The target is a STAS domain-containing protein from Endozoicomonas, and the sequence used here may be a single domain of it.

Target sequence: MDYSTYQSNDCHVVELHDDFDSGTVNDIKGYFEGLIEDGAGDVLIDMSEMGEIDSSGVGALVFLYKRLRMNSRNLGLLGVNGQADELLTMLRISQAIKQYESIEEYLGKH

The site is largely helical. Its nonpolar residues include V58, V62, L87, M90, L91 and I93, accompanied by the acidic D54 and E86 and the basic K66, R69 and R92. The binder is a 64-residue miniprotein with three helices.

Starting sequence: MTEEEIYDKYIDKNKEKLKSLMRKRKGLSSEELDEEIEKLKKIGYELLVEENIEKDIKEIAKKL

A model of the two together, with the target as the first chain:
């Protein structure tokens, strides 16, 4: 799976550049586990250039969210659009995992 | 009606739209799409239970 990572203001940012599904999610799970184990800072998943998402991708987001929350860390989603936006909204997942247009918006509210 | 039954009914009411959102290019069978929707339902409900988002369940109930 093609993805990029960086840090900004103690936030970990993960930019997804591929579909987020059963064919790709296993490639990033190790990185997510590393973020959880580091124990500090919020995590932002940038989905602006992401393809489509399925139950495996959704499961990974929810798993990451739950594990971060155990340590009072937030998970935010940046630039959610298209199929992913419709899916997460219909599942009511957007009620728990909040969406932002940009990292600037996130940092302005946190 | 239990919160789980409300959510299940809500998802079932939106099932055709959810199926249309799933990735058709991968050639999923009707059975595979149904299985996918059941996975999504379980994931979504588990999150709502753990977040204690009772208000959202009540909003869904009004739309049924």
């Amino acid at each position: 799976m093609d993805y990029s990572t960086y840090q900004s203001n103690d936030c970990h940012v993960v930019e997804l550049h591929d579909d987020f599904d059963s064919g790709t999610v296993n490639d990033i799970k190790g990185y997510f586990e590393g973020l959880i184990e580091d124990g500090a800072g919020d995590v932002l998943i940038d989905m602006s250039e992401m393809g489509e998402i399925d139950s495996s991708g959704v499961g990974a987001l929810v798993f990451l969210y739950k594990r971060l929350r155990m340590n009072s860390r937030n998970l935010g989603l940046l630039g959610v659009n298209g199929q992913a936006d419709e899916l997460l909204t219909m599942l009511r997942i957007s009620q728990a995992i909040k969406q932002y247009e940009s990292i600037e918006e996130y940092l302005g509210k946190h | 009606m239990t919160e789980e039954e409300i959510y299940d009914k809500y998802i079932d009411k939106n099932k055709e739209k959810l199926k249309s959102l799933m990735r058709k290019r991968k050639g999923l069978s009707s059975e595979e799409l149904d299985e996918e929707i059941e996975k999504l339902k379980k994931i979504g409900y588990e999150l709502l239970v753990e977040e204690n988002i009772e208000k959202d369940i009540k909003e869904i109930a009004k739309k049924l």

All structures and binding effects described here are inferred by computation, not observed in experiments. Each variant carries several swaps in the binder and is compared with the reference, the best design up to that point, initially the starting sequence.

## Variant 1

With E36L, L47Q and E50R in helix 2, the variant ranks far worse. No reliable pose emerges, so only the old contacts offer clues. E36 hydrogen-bonds to target S55, L47 lies among target V62, Y65, I93, A96 and I97, and E50 pairs with target K66. Polar glutamine in a nonpolar patch and arginine facing lysine are both plausible liabilities.

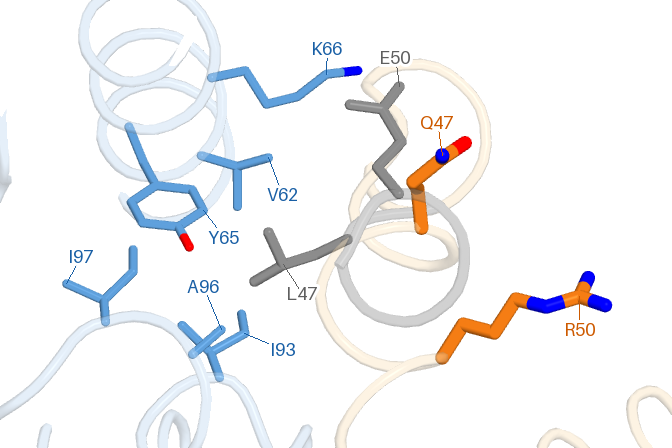
L47Q and E50R near target V62, Y65, K66 and I93, with old side chains gray, new ones orange and target residues blue. Only one of the repeated predictions is pictured each time, with dashes for its possible hydrogen bonds; the text counts only contacts that most of the models share.

## Variant 2

E46D in helix 2 joins I53K and I60L in helix 3, and the predicted effect is positive. Position 53, previously without a steady contact, now hydrogen-bonds to the backbone of target Q95, despite the like charge of target K98 nearby. D46 gives up the salt bridge to target K66, while L60 still rests against target R92. The new hydrogen bond may help, though no swap is tested alone. This variant becomes the reference.

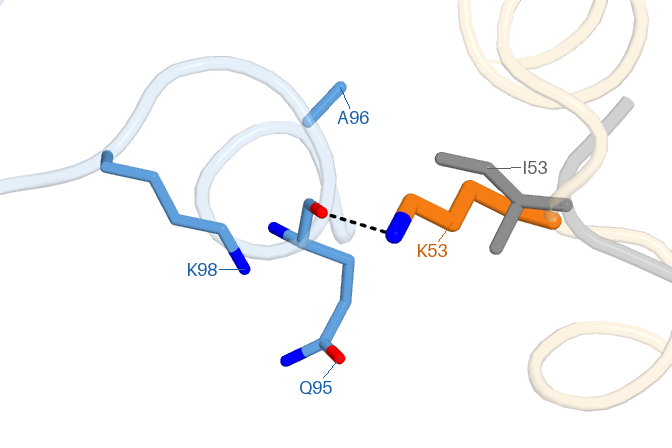
I53K beside target Q95, A96 and K98.

## Variant 3

K17N and L21H in helix 1, with L40W in helix 2, leave predicted affinity about unchanged. N17 loses the salt bridge to target E86, and H21 keeps a backbone hydrogen bond to target Q83. Tryptophan extends the reach of position 40 from target S55, V58 and L91 to neighbours including I53, L87 and L88. The broader contact brings no net gain, and the reference stays.

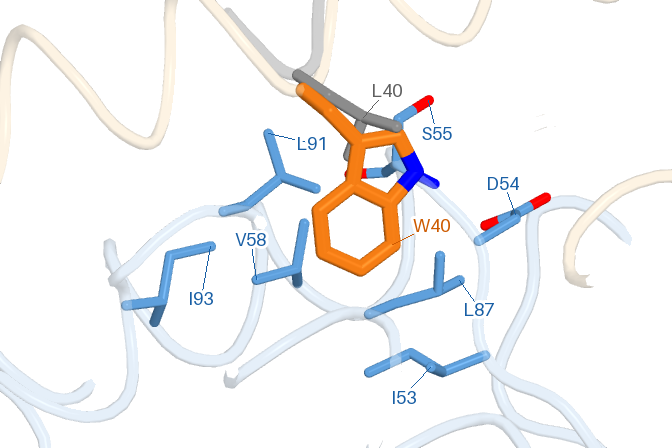
L40W among target I53, S55, V58, L87 and L91.

## Variant 4

Y7S, E36T and D56Y, one in each helix, are predicted to impair binding severely. The complex cannot be modelled with confidence. In the reference, Y7 hydrogen-bonds to the backbone of target L91, E36 bonds to target S55, and D56 pairs with target R92. Serine and threonine may be too short to substitute, and tyrosine lacks aspartate's charge.

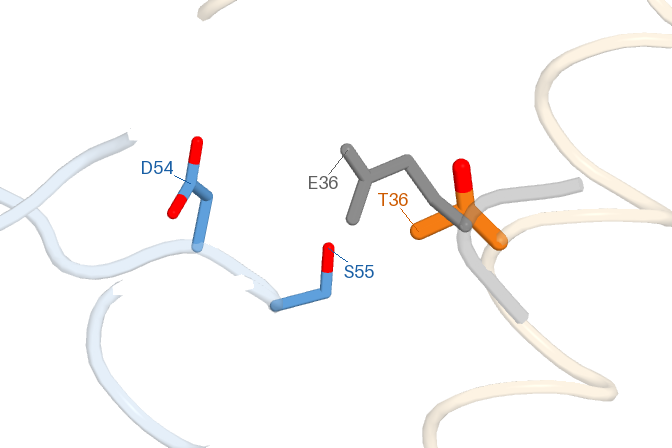
E36T beside target D54 and S55.

## Variant 5

The helix 2 swaps E36R, L40I and I43V rank about level with the reference, which is retained. R36 trades hydrogen bonds to target S55 for a salt bridge with target D54, relieving a like-charge pairing. I40 keeps leucine's partners and V43 still meets target V62, suggesting that both positions accept similar aliphatic side chains.

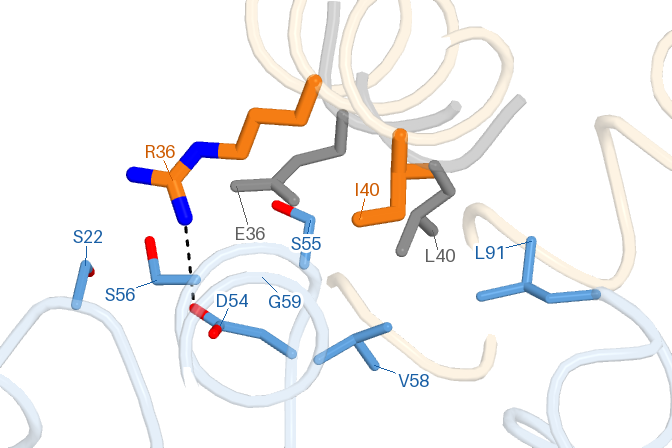
L40I and E36R near target D54, S55, V58 and L91.

## Variant 6

When I43Q and L48M in helix 2 accompany K63R in helix 3, predicted affinity decreases. Q43 gains a hydrogen bond to the backbone of target S55 but leaves target V62. M48 only grazes target R92, and R63 keeps a positive charge near that arginine. The new polar bond may not repay the lost nonpolar packing.

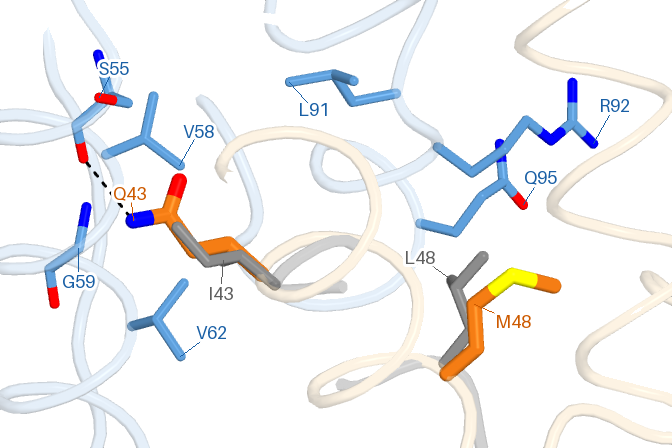
I43Q and L48M near target S55, V62 and R92.

## Variant 7

Combining E36D and E51F in helix 2 with D56N in helix 3 has a strongly negative predicted effect. D36 retains a hydrogen bond to target S55. F51, however, loses the hydrogen bond to target Y65 and the salt bridge to target R69, and N56 no longer engages target R92. Removing the acidic partners of these arginines is a likely cost.

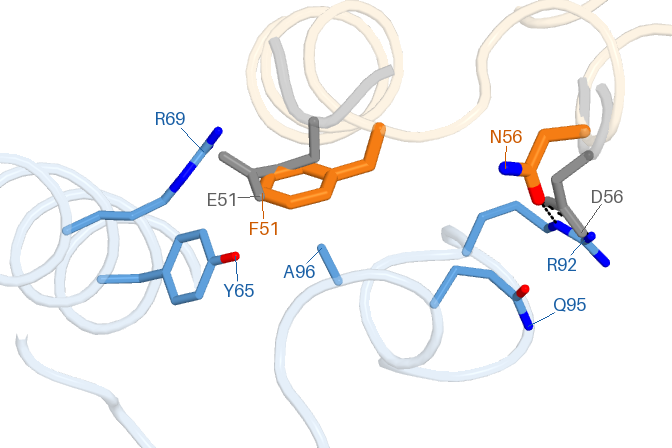
E51F and D56N near target Y65, R69, R92 and Q95.

## Variant 8

A variant with E36Y and I43P in helix 2 and L60K in helix 3 is predicted to bind far worse. Y36 touches target S55 without hydrogen-bonding, and K60 loses contact with the similarly charged target R92. P43 still reaches target V62, but proline lacks the backbone amide hydrogen that a helix uses and may distort this one.

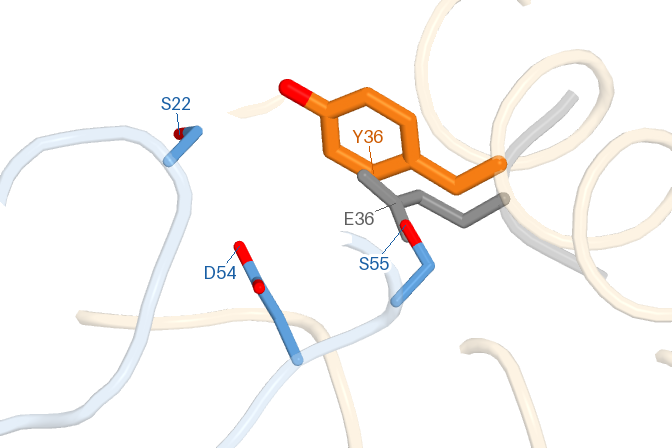
E36Y beside target S22, D54 and S55.

## Variant 9

L18I, L47F and L60I, spread across the three helices, rank worse. F47 keeps leucine's partners, I60 stays against target R92, and I18 adds target L87 to its contact with M90. These contacts do not explain the decline, although elsewhere binder Y7 and I11 lose their packing against target L91.

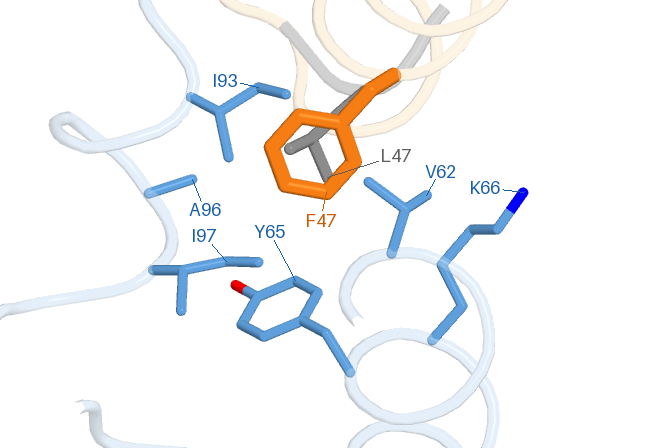
L47F among target V62, Y65, I93, A96 and I97.

## Variant 10

With L40E and E51R in helix 2 and D56P in helix 3, predicted affinity decreases sharply. There is no dependable pose to inspect. Judging from the reference, E40 would bring charge against target V58 and L91, R51 would face the like-charged target R69, and P56 could not form the salt bridge to target R92.

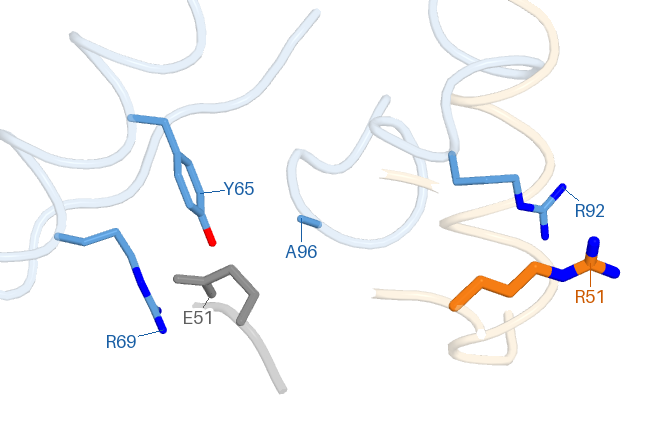
E51R, overlaid on the reference pose, near target Y65, R69, R92 and A96.

## Variant 11

Y7F and L18V in helix 1, together with L40W, are predicted to bind much worse. Without a hydroxyl, F7 loses the hydrogen bond to the backbone of target L91 and lies against R92 instead. V18 touches target M90 and L91, and W40 again spreads widely. Since variant 3 tolerates tryptophan, suspicion falls on the helix 1 swaps or their combination with it.

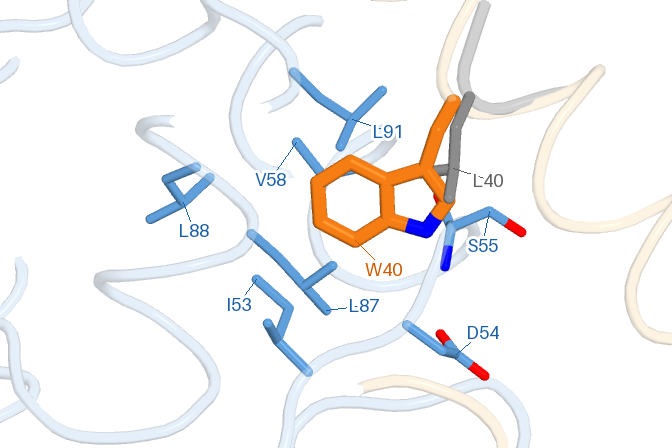
L40W among target I53, V58, L87, L88 and L91.

## Variant 12

For L18M in helix 1 with L60I and K63L in helix 3, the predicted effect is negative. M18 reaches target L87 and L91 as well as M90, and L63 replaces a like-charge pairing with a backbone hydrogen bond to target R92. Against these apparent gains, I60 slips off R92, and binder Y7 and I11 stop packing against target L91. As in variant 9, changing both L18 and L60 accompanies a decline, with the cause unresolved.

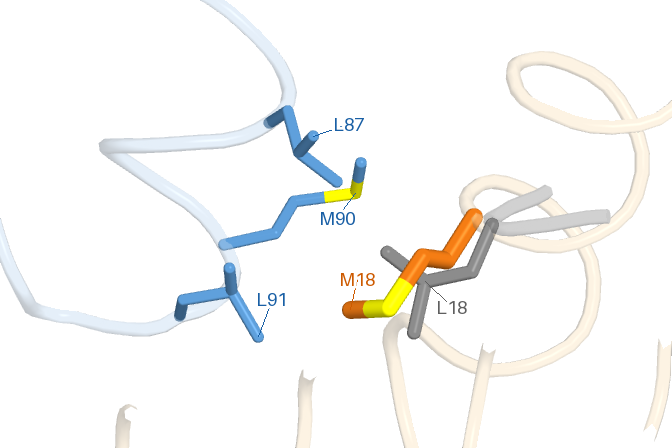
L18M beside target L87, M90 and L91.

## Variant 13

K17R in helix 1, with E31K and G44A in helix 2, is predicted to improve binding. R17 preserves lysine's contacts with target E86 and M90, and position 31 has no steady partner before or after. Where glycine only skims target L91 and I93, the methyl group of A44 settles against I93. Alanine may both fill a small gap and steady the helix. Binder Y10 also regains its hydrogen bond to the backbone of target M90. All three swaps pass into the new reference.

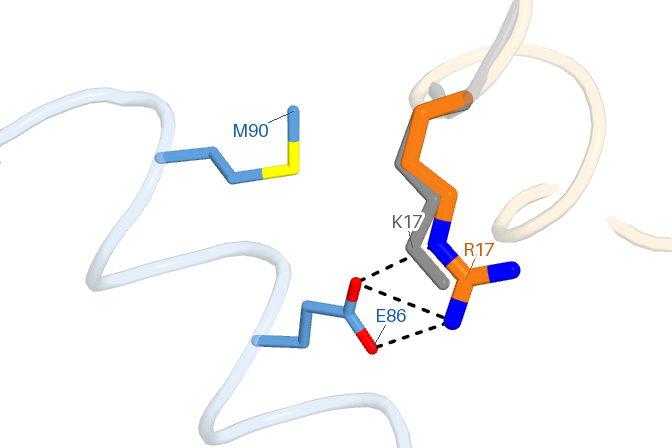
K17R beside target E86 and M90.

## Variant 14

The variant carrying E36R, L48P and E50S in helix 2 ranks far worse. R36 pairs with target D54, as it does without net penalty in variant 5. S50 loses the salt bridge to target K66, while position 48 moves from target R92 to Y65, K66 and R69. That shift suggests proline disturbs the helix or its placement.

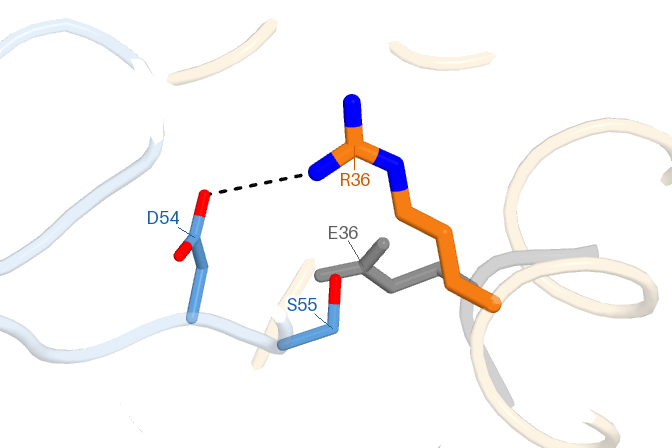
E36R beside target D54 and S55.

## Variant 15

E3H in helix 1, K24P in the following loop and E50D in helix 2 have an essentially neutral predicted effect, so the reference stands. Positions 3 and 24 have no steady target contact in either form. D50 packs less against target K66 but keeps the salt bridge, which suggests that charge matters more than length here.

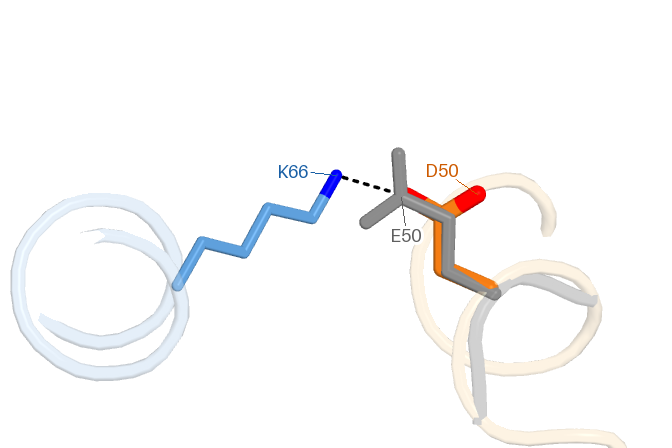
E50D beside target K66.

## Variant 16

Y7L and R17K in helix 1, plus E51D in helix 2, are predicted to impair binding. K17 and D51 preserve their predecessors' contacts. L7 cannot supply tyrosine's hydrogen bond to target L91, and binder Y10 and K53 also lose their bonds to the target backbone. These losses offer a possible explanation, although the shorter D51 may contribute.

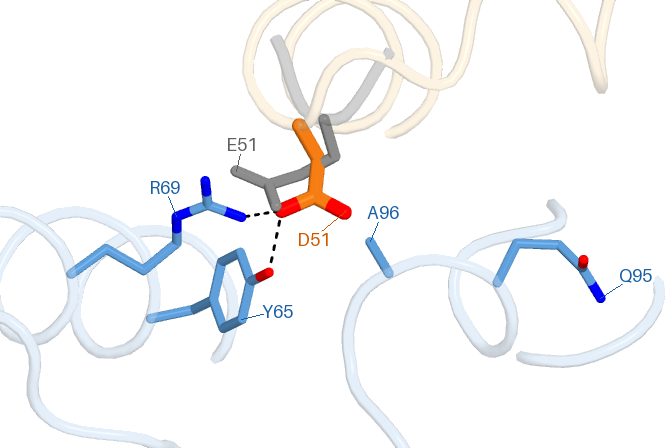
E51D near target Y65, R69, Q95 and A96.

## Variant 17

After E16P, A44M and L60A, in helices 1, 2 and 3 respectively, predicted affinity decreases greatly. M44 meets target L91 instead of I93, A60 falls short of target R92, and binder K53 loses its bond to target Q95. Methionine may be too bulky for the space alanine occupies. Position 16 has no steady target contact, but proline could disrupt its helix.

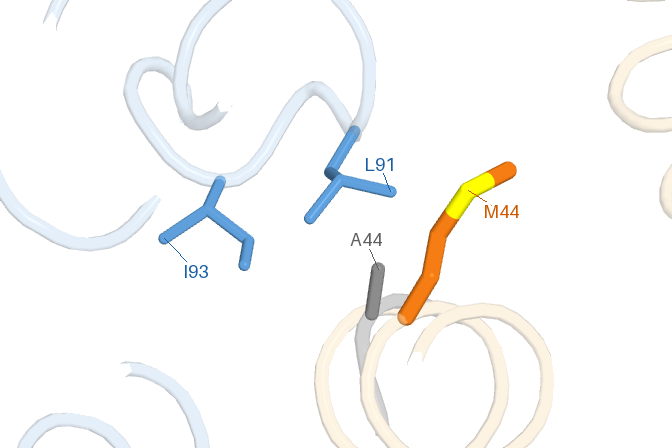
A44M beside target L91 and I93.

## Variant 18

R17K and M22V in helix 1, with R25K in the loop, rank about the same and are not carried forward. K17 keeps the salt bridge to target E86, V22 retains target L87 while releasing D54, and position 25 stays without a steady partner. Tolerance of this return to lysine hints that the gain in variant 13 owes more to G44A or E31K.

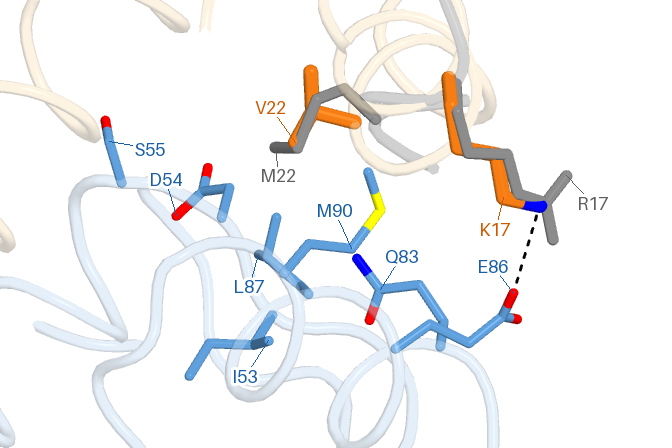
M22V and R17K near target D54, E86, L87 and M90.

## Variant 19

L48D and E51D in helix 2, alongside D56A in helix 3, are predicted to bind far worse. D48 forms a salt bridge with target R92, but A56 loses one. D51 keeps its pairing with target R69 while losing target Y65, and binder K53 detaches from target Q95. The relocated charge apparently cannot make up for the lost packing and hydrogen bonds.

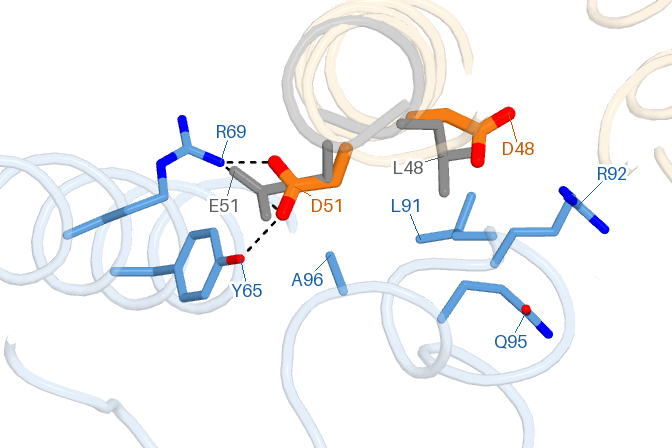
E51D and L48D near target Y65, R69 and R92.

## The resulting design

Variant 13 is the best design overall. It ranks better than the start, has a confidently modelled interface, and carries K17R, E31K, G44A, E46D, I53K and I60L.

Final sequence: MTEEEIYDKYIDKNKERLKSLMRKRKGLSSKELDEEIEKLKKIAYDLLVEENKEKDIKELAKKL

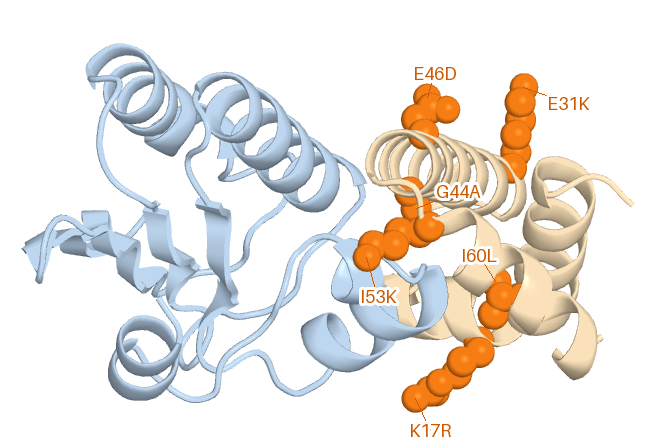
The final complex, with the target pale blue, the binder pale orange and side chains that differ from the start as orange spheres.

## What the target asks of a binder

Because the swaps come in groups, preferences at single positions remain inferences. The predictions favor a nonpolar core on binder helix 2: leucine or isoleucine at 40 against target V58 and L91, isoleucine or valine at 43 against V62, a small alanine at 44 against I93, and leucine at 47 between V62, Y65 and I93. Leucines at binder positions 48 and 60 flank target R92, and binder L18 covers target M90.

Around this core, the predictions favor complementary charges on the binder: an acid at 50 for target K66, glutamate at 51 for R69 and Y65, aspartate at 56 for R92, and lysine or arginine at 17 for E86. Binder Y7, Y10 and K53 add hydrogen bonds to the target backbone at L91, M90 and Q95. Binder position 36 appears to accept glutamate for target S55 or arginine for D54.

The predictions argue against polar or charged side chains in the core, proline within the helices, and loss of binder Y7 or the acids facing the target's basic residues. Extra bulk is not reliably rewarded, since larger side chains at binder positions 40, 44 and 47 never accompany a predicted gain, apart from the small step from glycine to alanine.